# Tuning a nanobody against a Chloroflexota bAvd-like protein

Target, a bAvd-like domain-containing protein from Chloroflexota (possibly a single domain of it): MRASSEYIIFPKTHDLVLWLMQTTQHFPRSQRFVMAKRVQDAALDFHDTLIAARKAPAAERERALLRADVALETLRLHLRLCQELHLLTGPQYSHVSALVVEVGKLLGAWRQGKGRRPEVQDHQVTAT

Starting nanobody: EVQLVESGGGLVQAGGSLRLSCVASGIDIRNKFMAWYRQPPGNERDWVATIGLISTYYADSVKGRFTVSRDNAKNTLYLQMNSLEPEDTATYYCWDNLNMIWGQGTLVTVSS

Computed backbone of the complex, before any changes:
């Protein structure tokens, strides 16, 4: 496991999932079994892919991280639909988009550390 | 029943600091997503910062300058604003995400 990116991505993803679980409960009845469920499932699926990537042996980790990236993109697209359908207010969409971007940056850093020079590892802990 | 009351706004020179407070009543802010938004004069409300259950989150325009925190014993949300710039001039609002409730706002004016 990489210390900085892997350590930080899980608590931020946990907050993202909880925020979405809570916020989508206020969607109109007509959308709770469609868009709310889709977003909830996509968020939970993404979280599952990160757990799978953390547990994956080194030989499998690149593929596990790719699956996580695909799951995050799926969530991002569903959130865009929620904004276009007015299920999320402008401020809500701005907030959740920022969280998704931050999680995406952490995922990208995790993927780069895995896919490049195995003999060169970043041992520095980034303060933030 | 549920109220959010902001305070701590005022006039400050560029480069200065302010700390905003948002006192909650009728709800417990522990274990809730609470946020700060701001509305510049003549513009829409923009997201500023969120305190989640585990982490904090910031708009790019304020990252590194602003810090959101909460005091569970006082049921109060804070926004520490450092290195203030004229574009930070706005009415700042406290927001409870789950109940979708706004405070009344507190005006921050940053003079050059």
């Amino acid at each position: 496991m990489r210390a900085s990116s892997e350590y930080i991505i899980f608590p931020k993803t946990h907050d993202l999932v909880l925020w979405l679980m809570q916020t989508t409960q206020h969607f109109p009845r007509s959308q709770r079994f469609v868009m709310a469920k889709r977003v909830q499932d996509a968020a939970l699926d993404f979280h599952d892919t990160l757990i799978a990537a953390r547990k994956a042996p080194a030989a499998e980790r690149e593929r596990a991280l790719l699956r996580a990236d695909v799951a995050l993109e799926t969530l991002r697209l569903h959130l865009r639909l929620c904004q276009e359908l007015h299920l999320l207010t402008g401020p809500q969409y701005s907030h959740v988009s920022a969280l998704v971007v931050e999680v995406g940056k952490l995922l990208g850093a995790w993927r780069q550390g895995k896919g490049r020079r195995p003999e060169v590892q970043d041992h520095q802990v980034t303060a933030t | 029943e549920v109220q959010l009351v902001e305070s701590g706004g005022g006039l400050v020179q560029a480069g200065g600091s302010l700390r905003l407070s948002c006192v909650a009543s009728g709800i417990d802010i522990r274990n809730k997503f609470m946020a700060w938004y701001r509305q510049p004069p003549g513009n829409e409300r923009d997201w500023v910062a969120t305190i989640g259950l585990i982490s904090t989150y910031y708009a790019d325009s304020v990252k590194g300058r602003f810090t959101v925190s909460r005091d569970n014993a006082k049921n109060t949300l804070y926004l520490q604003m450092n290195s203030l710039e004229p574009e930070d001039t706005a009415t700042y609002y406290c927001w409870d995400n789950l109940n979708m409730i706004w405070g009344q706002g507190t005006l921050v004016t940053v003079s050059s």

The site was mostly helical, spanning target residues Pro11 to His26 and Thr89 to Lys105. The binder met it with all three CDRs and part of its framework. Numbering is sequential along each chain, with no antibody scheme applied.

All structures and outcomes here are a structural model's predictions, plausible but untested. Each trial was compared with the baseline, the best design up to that point.

## CDR1 and CDR3 along the Asp15–His26 stretch

The first trial, F33Q, ranked far lower than the starting design. The binder's Phe33, in CDR1, had rested against target Asp15, Leu18, Trp19 and Gln22. With glutamine, the model could not place the binder reliably, suggesting that a flexible polar chain was a poor substitute for the ring.

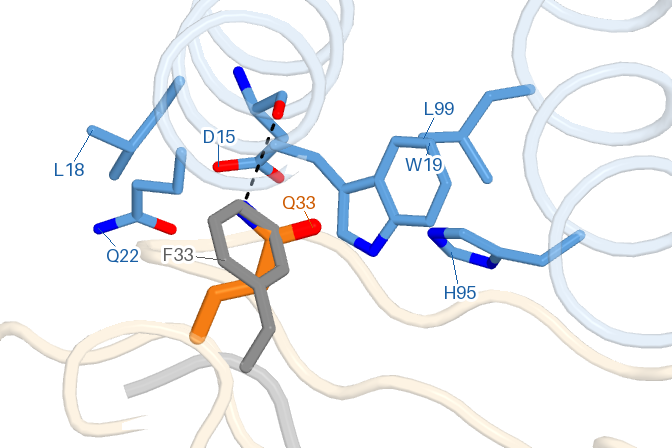
F33Q near target Asp15, Leu18, Trp19 and Gln22, with the old side chain gray, the new one orange and target residues blue. Here and below, any dashes link polar atoms that lie close in one sampled model; the text counts only contacts that most of the models share.

With F33A, predicted binding was much weaker, and the binding mode was again uncertain. Alanine is nonpolar, but probably too small to cover target Leu18 and Trp19.

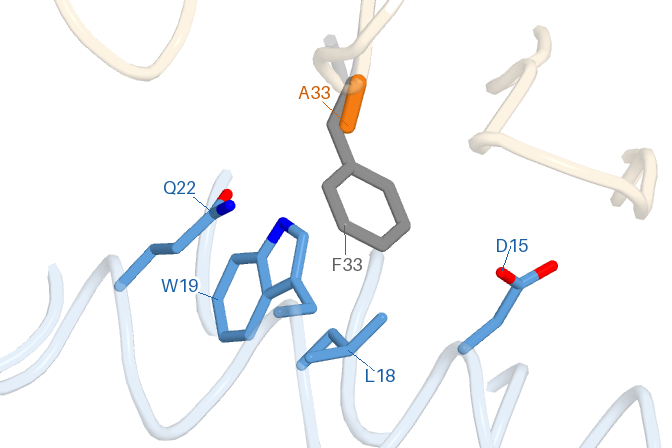
F33A laid onto the earlier design's pose, beside target Asp15, Leu18, Trp19 and Gln22.

M100W, in CDR3, ranked lower. Tryptophan leaned on target His26 and Gln92, which methionine had only grazed. However, binder Tyr37 lost its hydrogen bond to the backbone of target Pro91, and binder Ile54 lost side-chain contact with target Asp15. The large ring may have gained its contacts by shifting the binder.

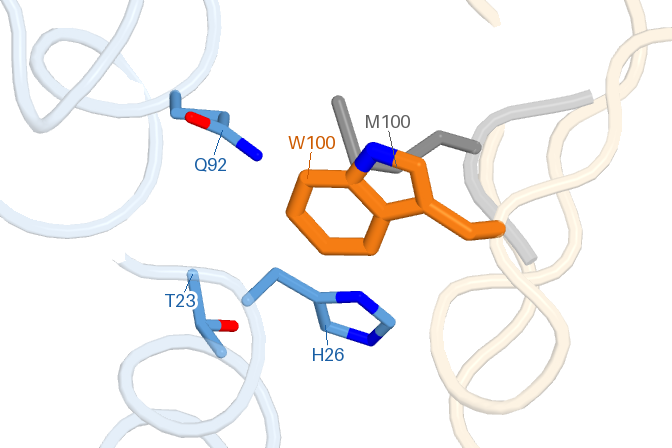
M100W with target Thr23, His26 and Gln92.

## CDR2 and the positions around it

L53P was expected to be a stronger binder and became the baseline. The binder's Leu53 had touched target Leu18 and made a backbone hydrogen bond to target Asp15. Proline only brushed them, and binder Phe33 lost touch with target Gln22. These losses don't explain the gain, though proline may have stiffened CDR2 in a useful shape.

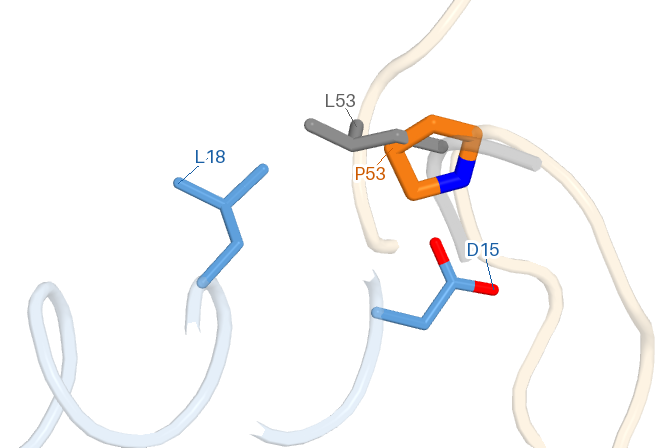
L53P beside target Asp15 and Leu18.

Y57R/L98Y was far less likely to bind, by the model. In CDR2, Tyr57 had hydrogen-bonded to target Asp15 and touched target Leu99, while Leu98 in CDR3 had met target Gln22. The variant had no dependable placement, and either change could have been responsible.

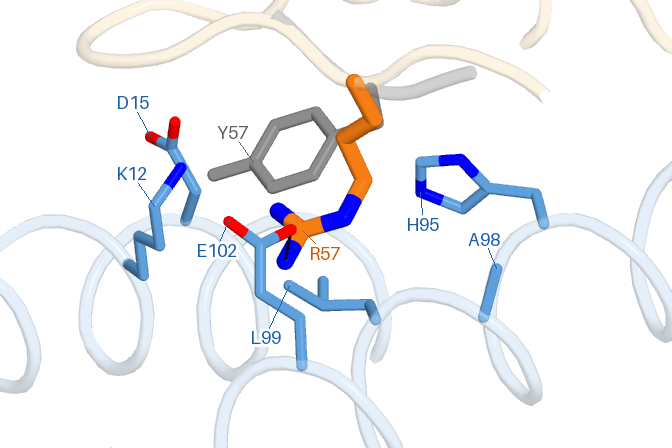
Y57R amid target Lys12, Asp15, His95, Leu99 and Glu102.

F33W ranked far lower. Phenylalanine had covered target Asp15, Leu18 and Trp19, but tryptophan left the binding mode unresolved. Since glutamine and alanine had also fared poorly, the spot seemed to require a ring of about phenylalanine's size.

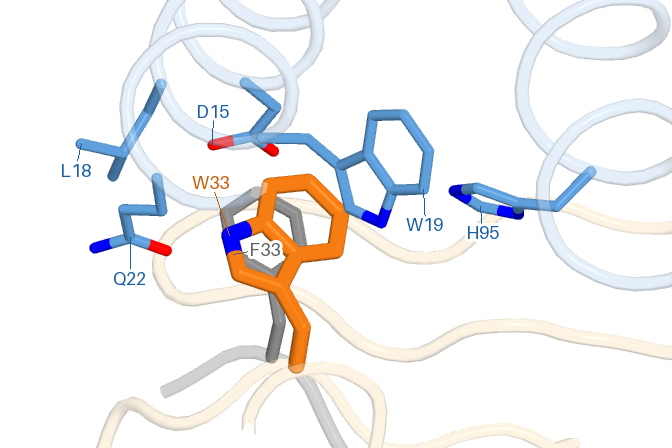
F33W with target Asp15, Leu18, Trp19, Gln22 and His95.

Predicted binding was much weaker for P53K/L98K. The binder's Lys53 only skimmed target Asp15. Its Lys98 kept leucine's contact with target Gln22 and added backbone hydrogen bonds to Gln22 and His26, while binder Ile54 lost side-chain contact with target Asp15. Giving up the proline may have been costly, but neither change was tested alone.

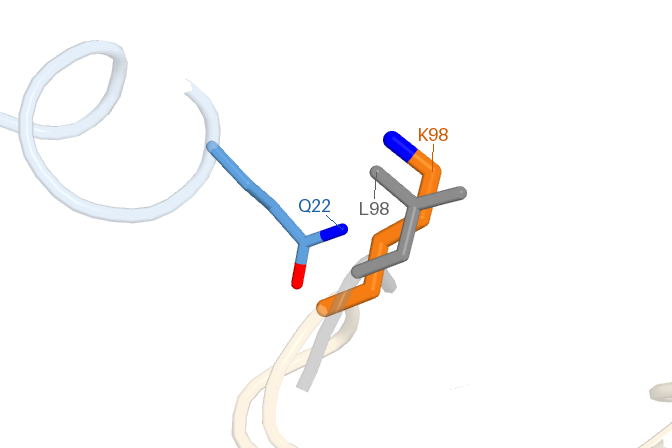
L98K next to target Gln22.

T50N/M100Y also ranked far lower. Asparagine preserved the hydrogen bond from CDR2 to target His95, while tyrosine loosened CDR3's contact with target His26. Binder residues 55 to 57 gained contacts with target Lys12, but binder Tyr57 let go of target Asp15, and binder Trp47 of target His95. The pair may have moved the binder into a poorer fit.

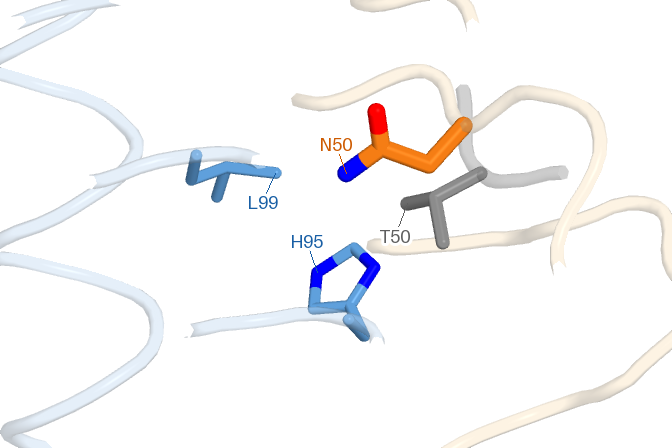
T50N near target His95 and Leu99.

Y57F/N97G ranked higher, and both changes entered the baseline. Without the hydroxyl, the binder's Phe57 could not hydrogen-bond to target Asp15, but it lay against target Lys12, Asp15, Leu99 and Glu102. Binder Ser55 gained a side-chain hydrogen bond to that aspartate, plus contacts with target Pro11 and Lys12. In CDR3, glycine gave up asparagine's hydrogen bond and contact with target Trp19. A better-seated CDR2 could explain the gain, though the two changes were not separated.

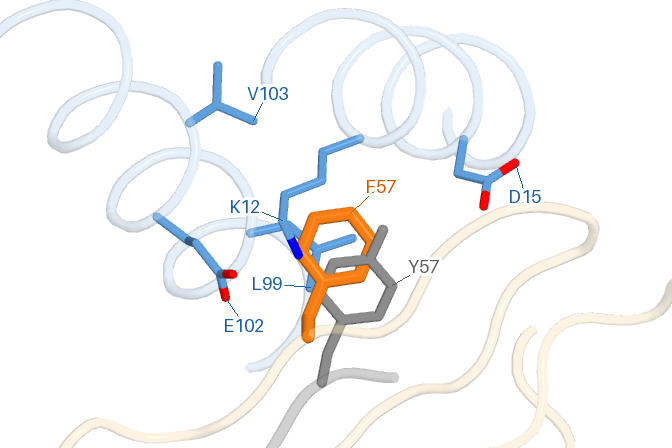
Y57F among target Lys12, Asp15, Leu99, Glu102 and Val103.

F33D/S55Q was expected to be a far weaker binder. It removed both the CDR1 ring and the serine bonded to target Asp15, and no trustworthy complex emerged. An aspartate so near target Asp15 might be repelled, although losing the ring could have been enough.

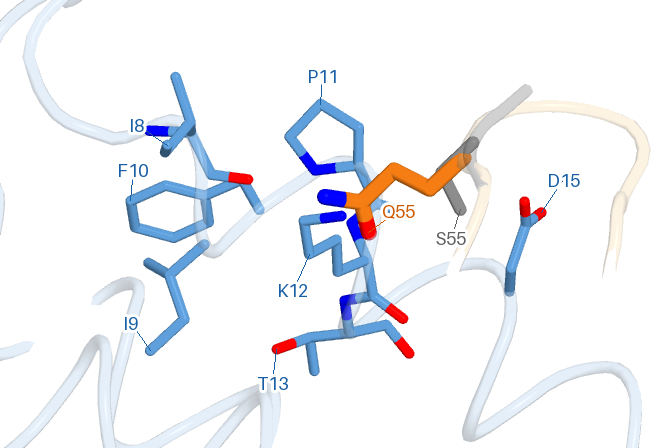
S55Q laid onto the earlier design's pose, near target Pro11, Lys12 and Asp15.

The model rated F33K/T50F far less likely to bind, and could not settle on a placement. Lysine removed the ring beside target Trp19, and phenylalanine lacked threonine's means of hydrogen-bonding to target His95. Either loss might have mattered.

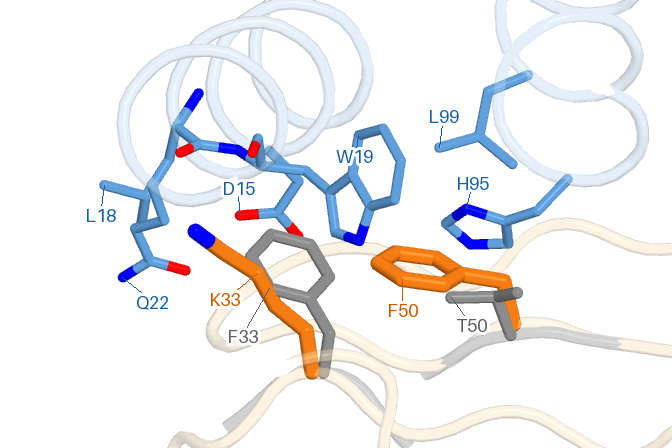
F33K/T50F laid onto the earlier design's pose, with target Asp15, Leu18, Trp19 and His95.

S55N/T56E ranked far lower. Asparagine traded serine's side-chain hydrogen bond to target Asp15 for one to the backbone of target Pro11. Glutamate kept threonine's backbone bond to target Lys12 but formed no salt bridge. Binder Ile54 moved from target Pro11 toward Asp15, and binder Tyr58 lost its backbone bond to target Glu102. The longer side chains may have unsettled the loop.

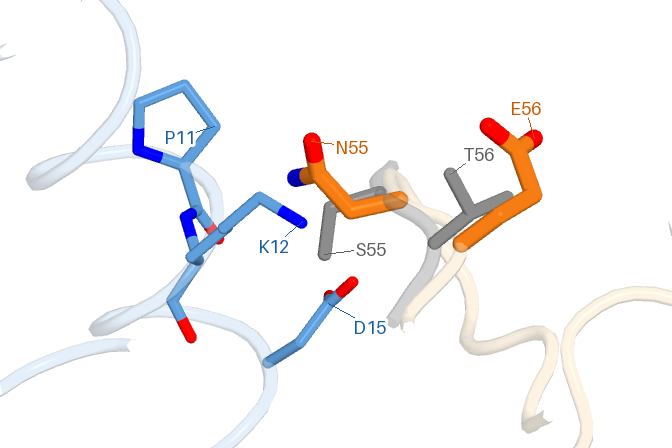
S55N/T56E beside target Pro11, Lys12 and Asp15.

## CDR3 by Thr89, and CDR2 by Pro11 and His95

Predicted binding was stronger with L98I/M100E, which became the baseline. The binder's Leu98 had touched target Gln22 and Thr23, whereas isoleucine met Trp19 and Gln22 and made a backbone hydrogen bond to His26. Binder Met100 had by then no lasting contact, but glutamate hydrogen-bonded to target Thr89 and lay against Thr89 and Gln92. A hydrogen-bond acceptor plausibly suited this polar edge, though the credit belongs to the pair.

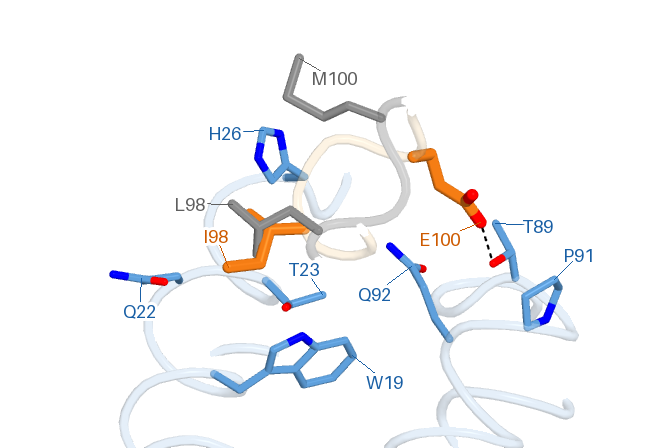
L98I/M100E with target Trp19, Gln22, His26, Thr89 and Gln92.

S55A ranked about the same, so serine stayed. Alanine lost the side-chain hydrogen bond to target Asp15 but kept the backbone one, and nestled against target Pro11, Lys12 and Asp15. Small size apparently mattered more here than the hydroxyl.

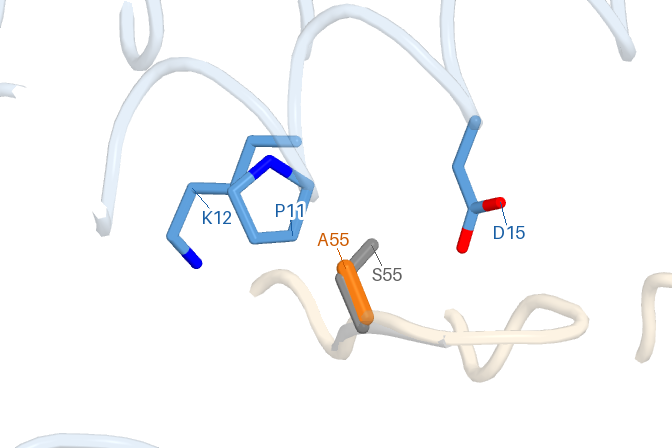
S55A against target Pro11, Lys12 and Asp15.

I54Y/W95Y was expected to be a weaker binder. In CDR2, tyrosine kept isoleucine's contacts with target Pro11 and His14 and added side-chain contact with Asp15. In CDR3, the binder's Trp95 had spanned target Pro91, Gln92 and His95, while its replacement reached only Pro91. Binder Trp47 also lost touch with target Leu99. Reduced coverage of this helix was the likelier cause, though it was not isolated.

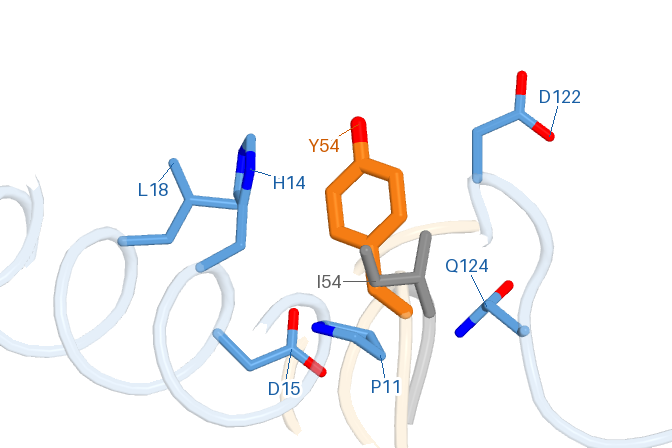
I54Y near target Pro11, His14, Asp15 and Leu18.

T50A/F57G ranked lower. Alanine lost the hydrogen bond to target His95, and glycine gave up the ring's contacts with target Asp15 and Leu99, only grazing Lys12 and Glu102. Binder Trp47 and Tyr58 gained hydrogen bonds to target His95 and Glu102, respectively, but these apparently did not make up for the lost side chains.

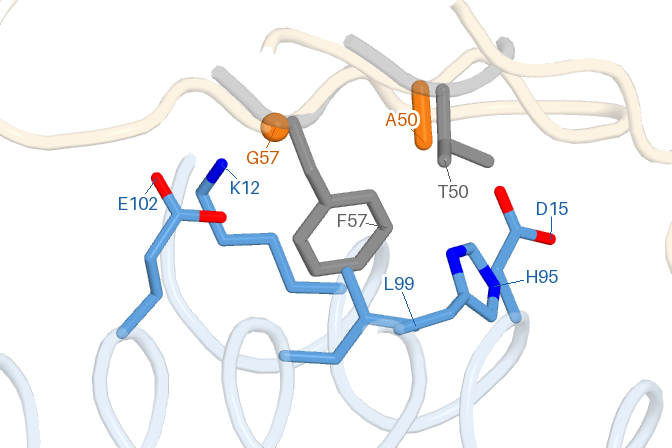
T50A/F57G with target Lys12, Asp15, His95, Leu99 and Glu102.

For F33V/S55E, predicted binding was much weaker. Valine kept the contact with target Trp19 but lost Asp15 and Leu18. Glutamate replaced serine's side-chain bond to target Asp15 with a salt bridge to target Lys12, and binder Lys63 came close to the like-charged target Lys105. Given the earlier trials, losing the ring probably contributed heavily.

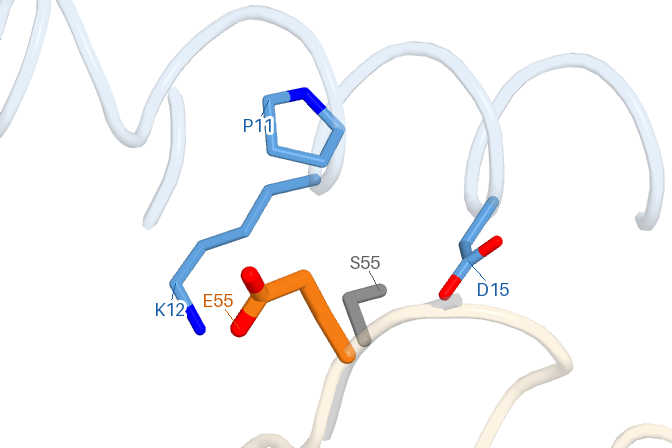
S55E beside target Pro11, Lys12 and Asp15.

## What this target wants from a binder

The best design carried L53P/Y57F/N97G/L98I/M100E. It ranked far higher than the start, and its interface was predicted with confidence.

Final nanobody: EVQLVESGGGLVQAGGSLRLSCVASGIDIRNKFMAWYRQPPGNERDWVATIGPISTFYADSVKGRFTVSRDNAKNTLYLQMNSLEPEDTATYYCWDGINEIWGQGTLVTVSS

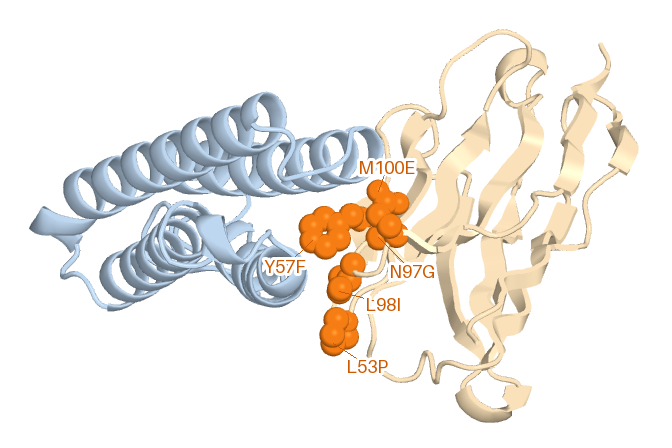
The final complex, with the target pale blue, the binder pale orange and side chains that differ from the start as orange spheres.

The predictions most clearly favored phenylalanine at binder position 33, over target Leu18 and Trp19. In CDR2 they favored proline at 53 and a small residue at 55, with the backbone of residues 54 to 56 hydrogen-bonded to target Asp15 and Lys12. Paired changes also supported Phe57 against target Leu99 and Thr50 bonded to target His95.

In CDR3, the favored combination was a broad Trp95 over target Pro91, Gln92 and His95, a compact Gly97, a nonpolar Ile98 by target Trp19, and Glu100 bonded to target Thr89. Framework Tyr37, Trp47 and Trp102 lined the Pro91 helix, and binder Asp60 formed a salt bridge with target Lys105, though none of these four was varied.

The predictions argued against replacing binder Phe33 or putting a bulky aromatic at 100 and, from paired changes only, against lengthening residue 55 or stripping the side chains at 50 and 57. Extra contacts often accompanied a lower ranking, so each was best judged alongside what the rest of the interface lost.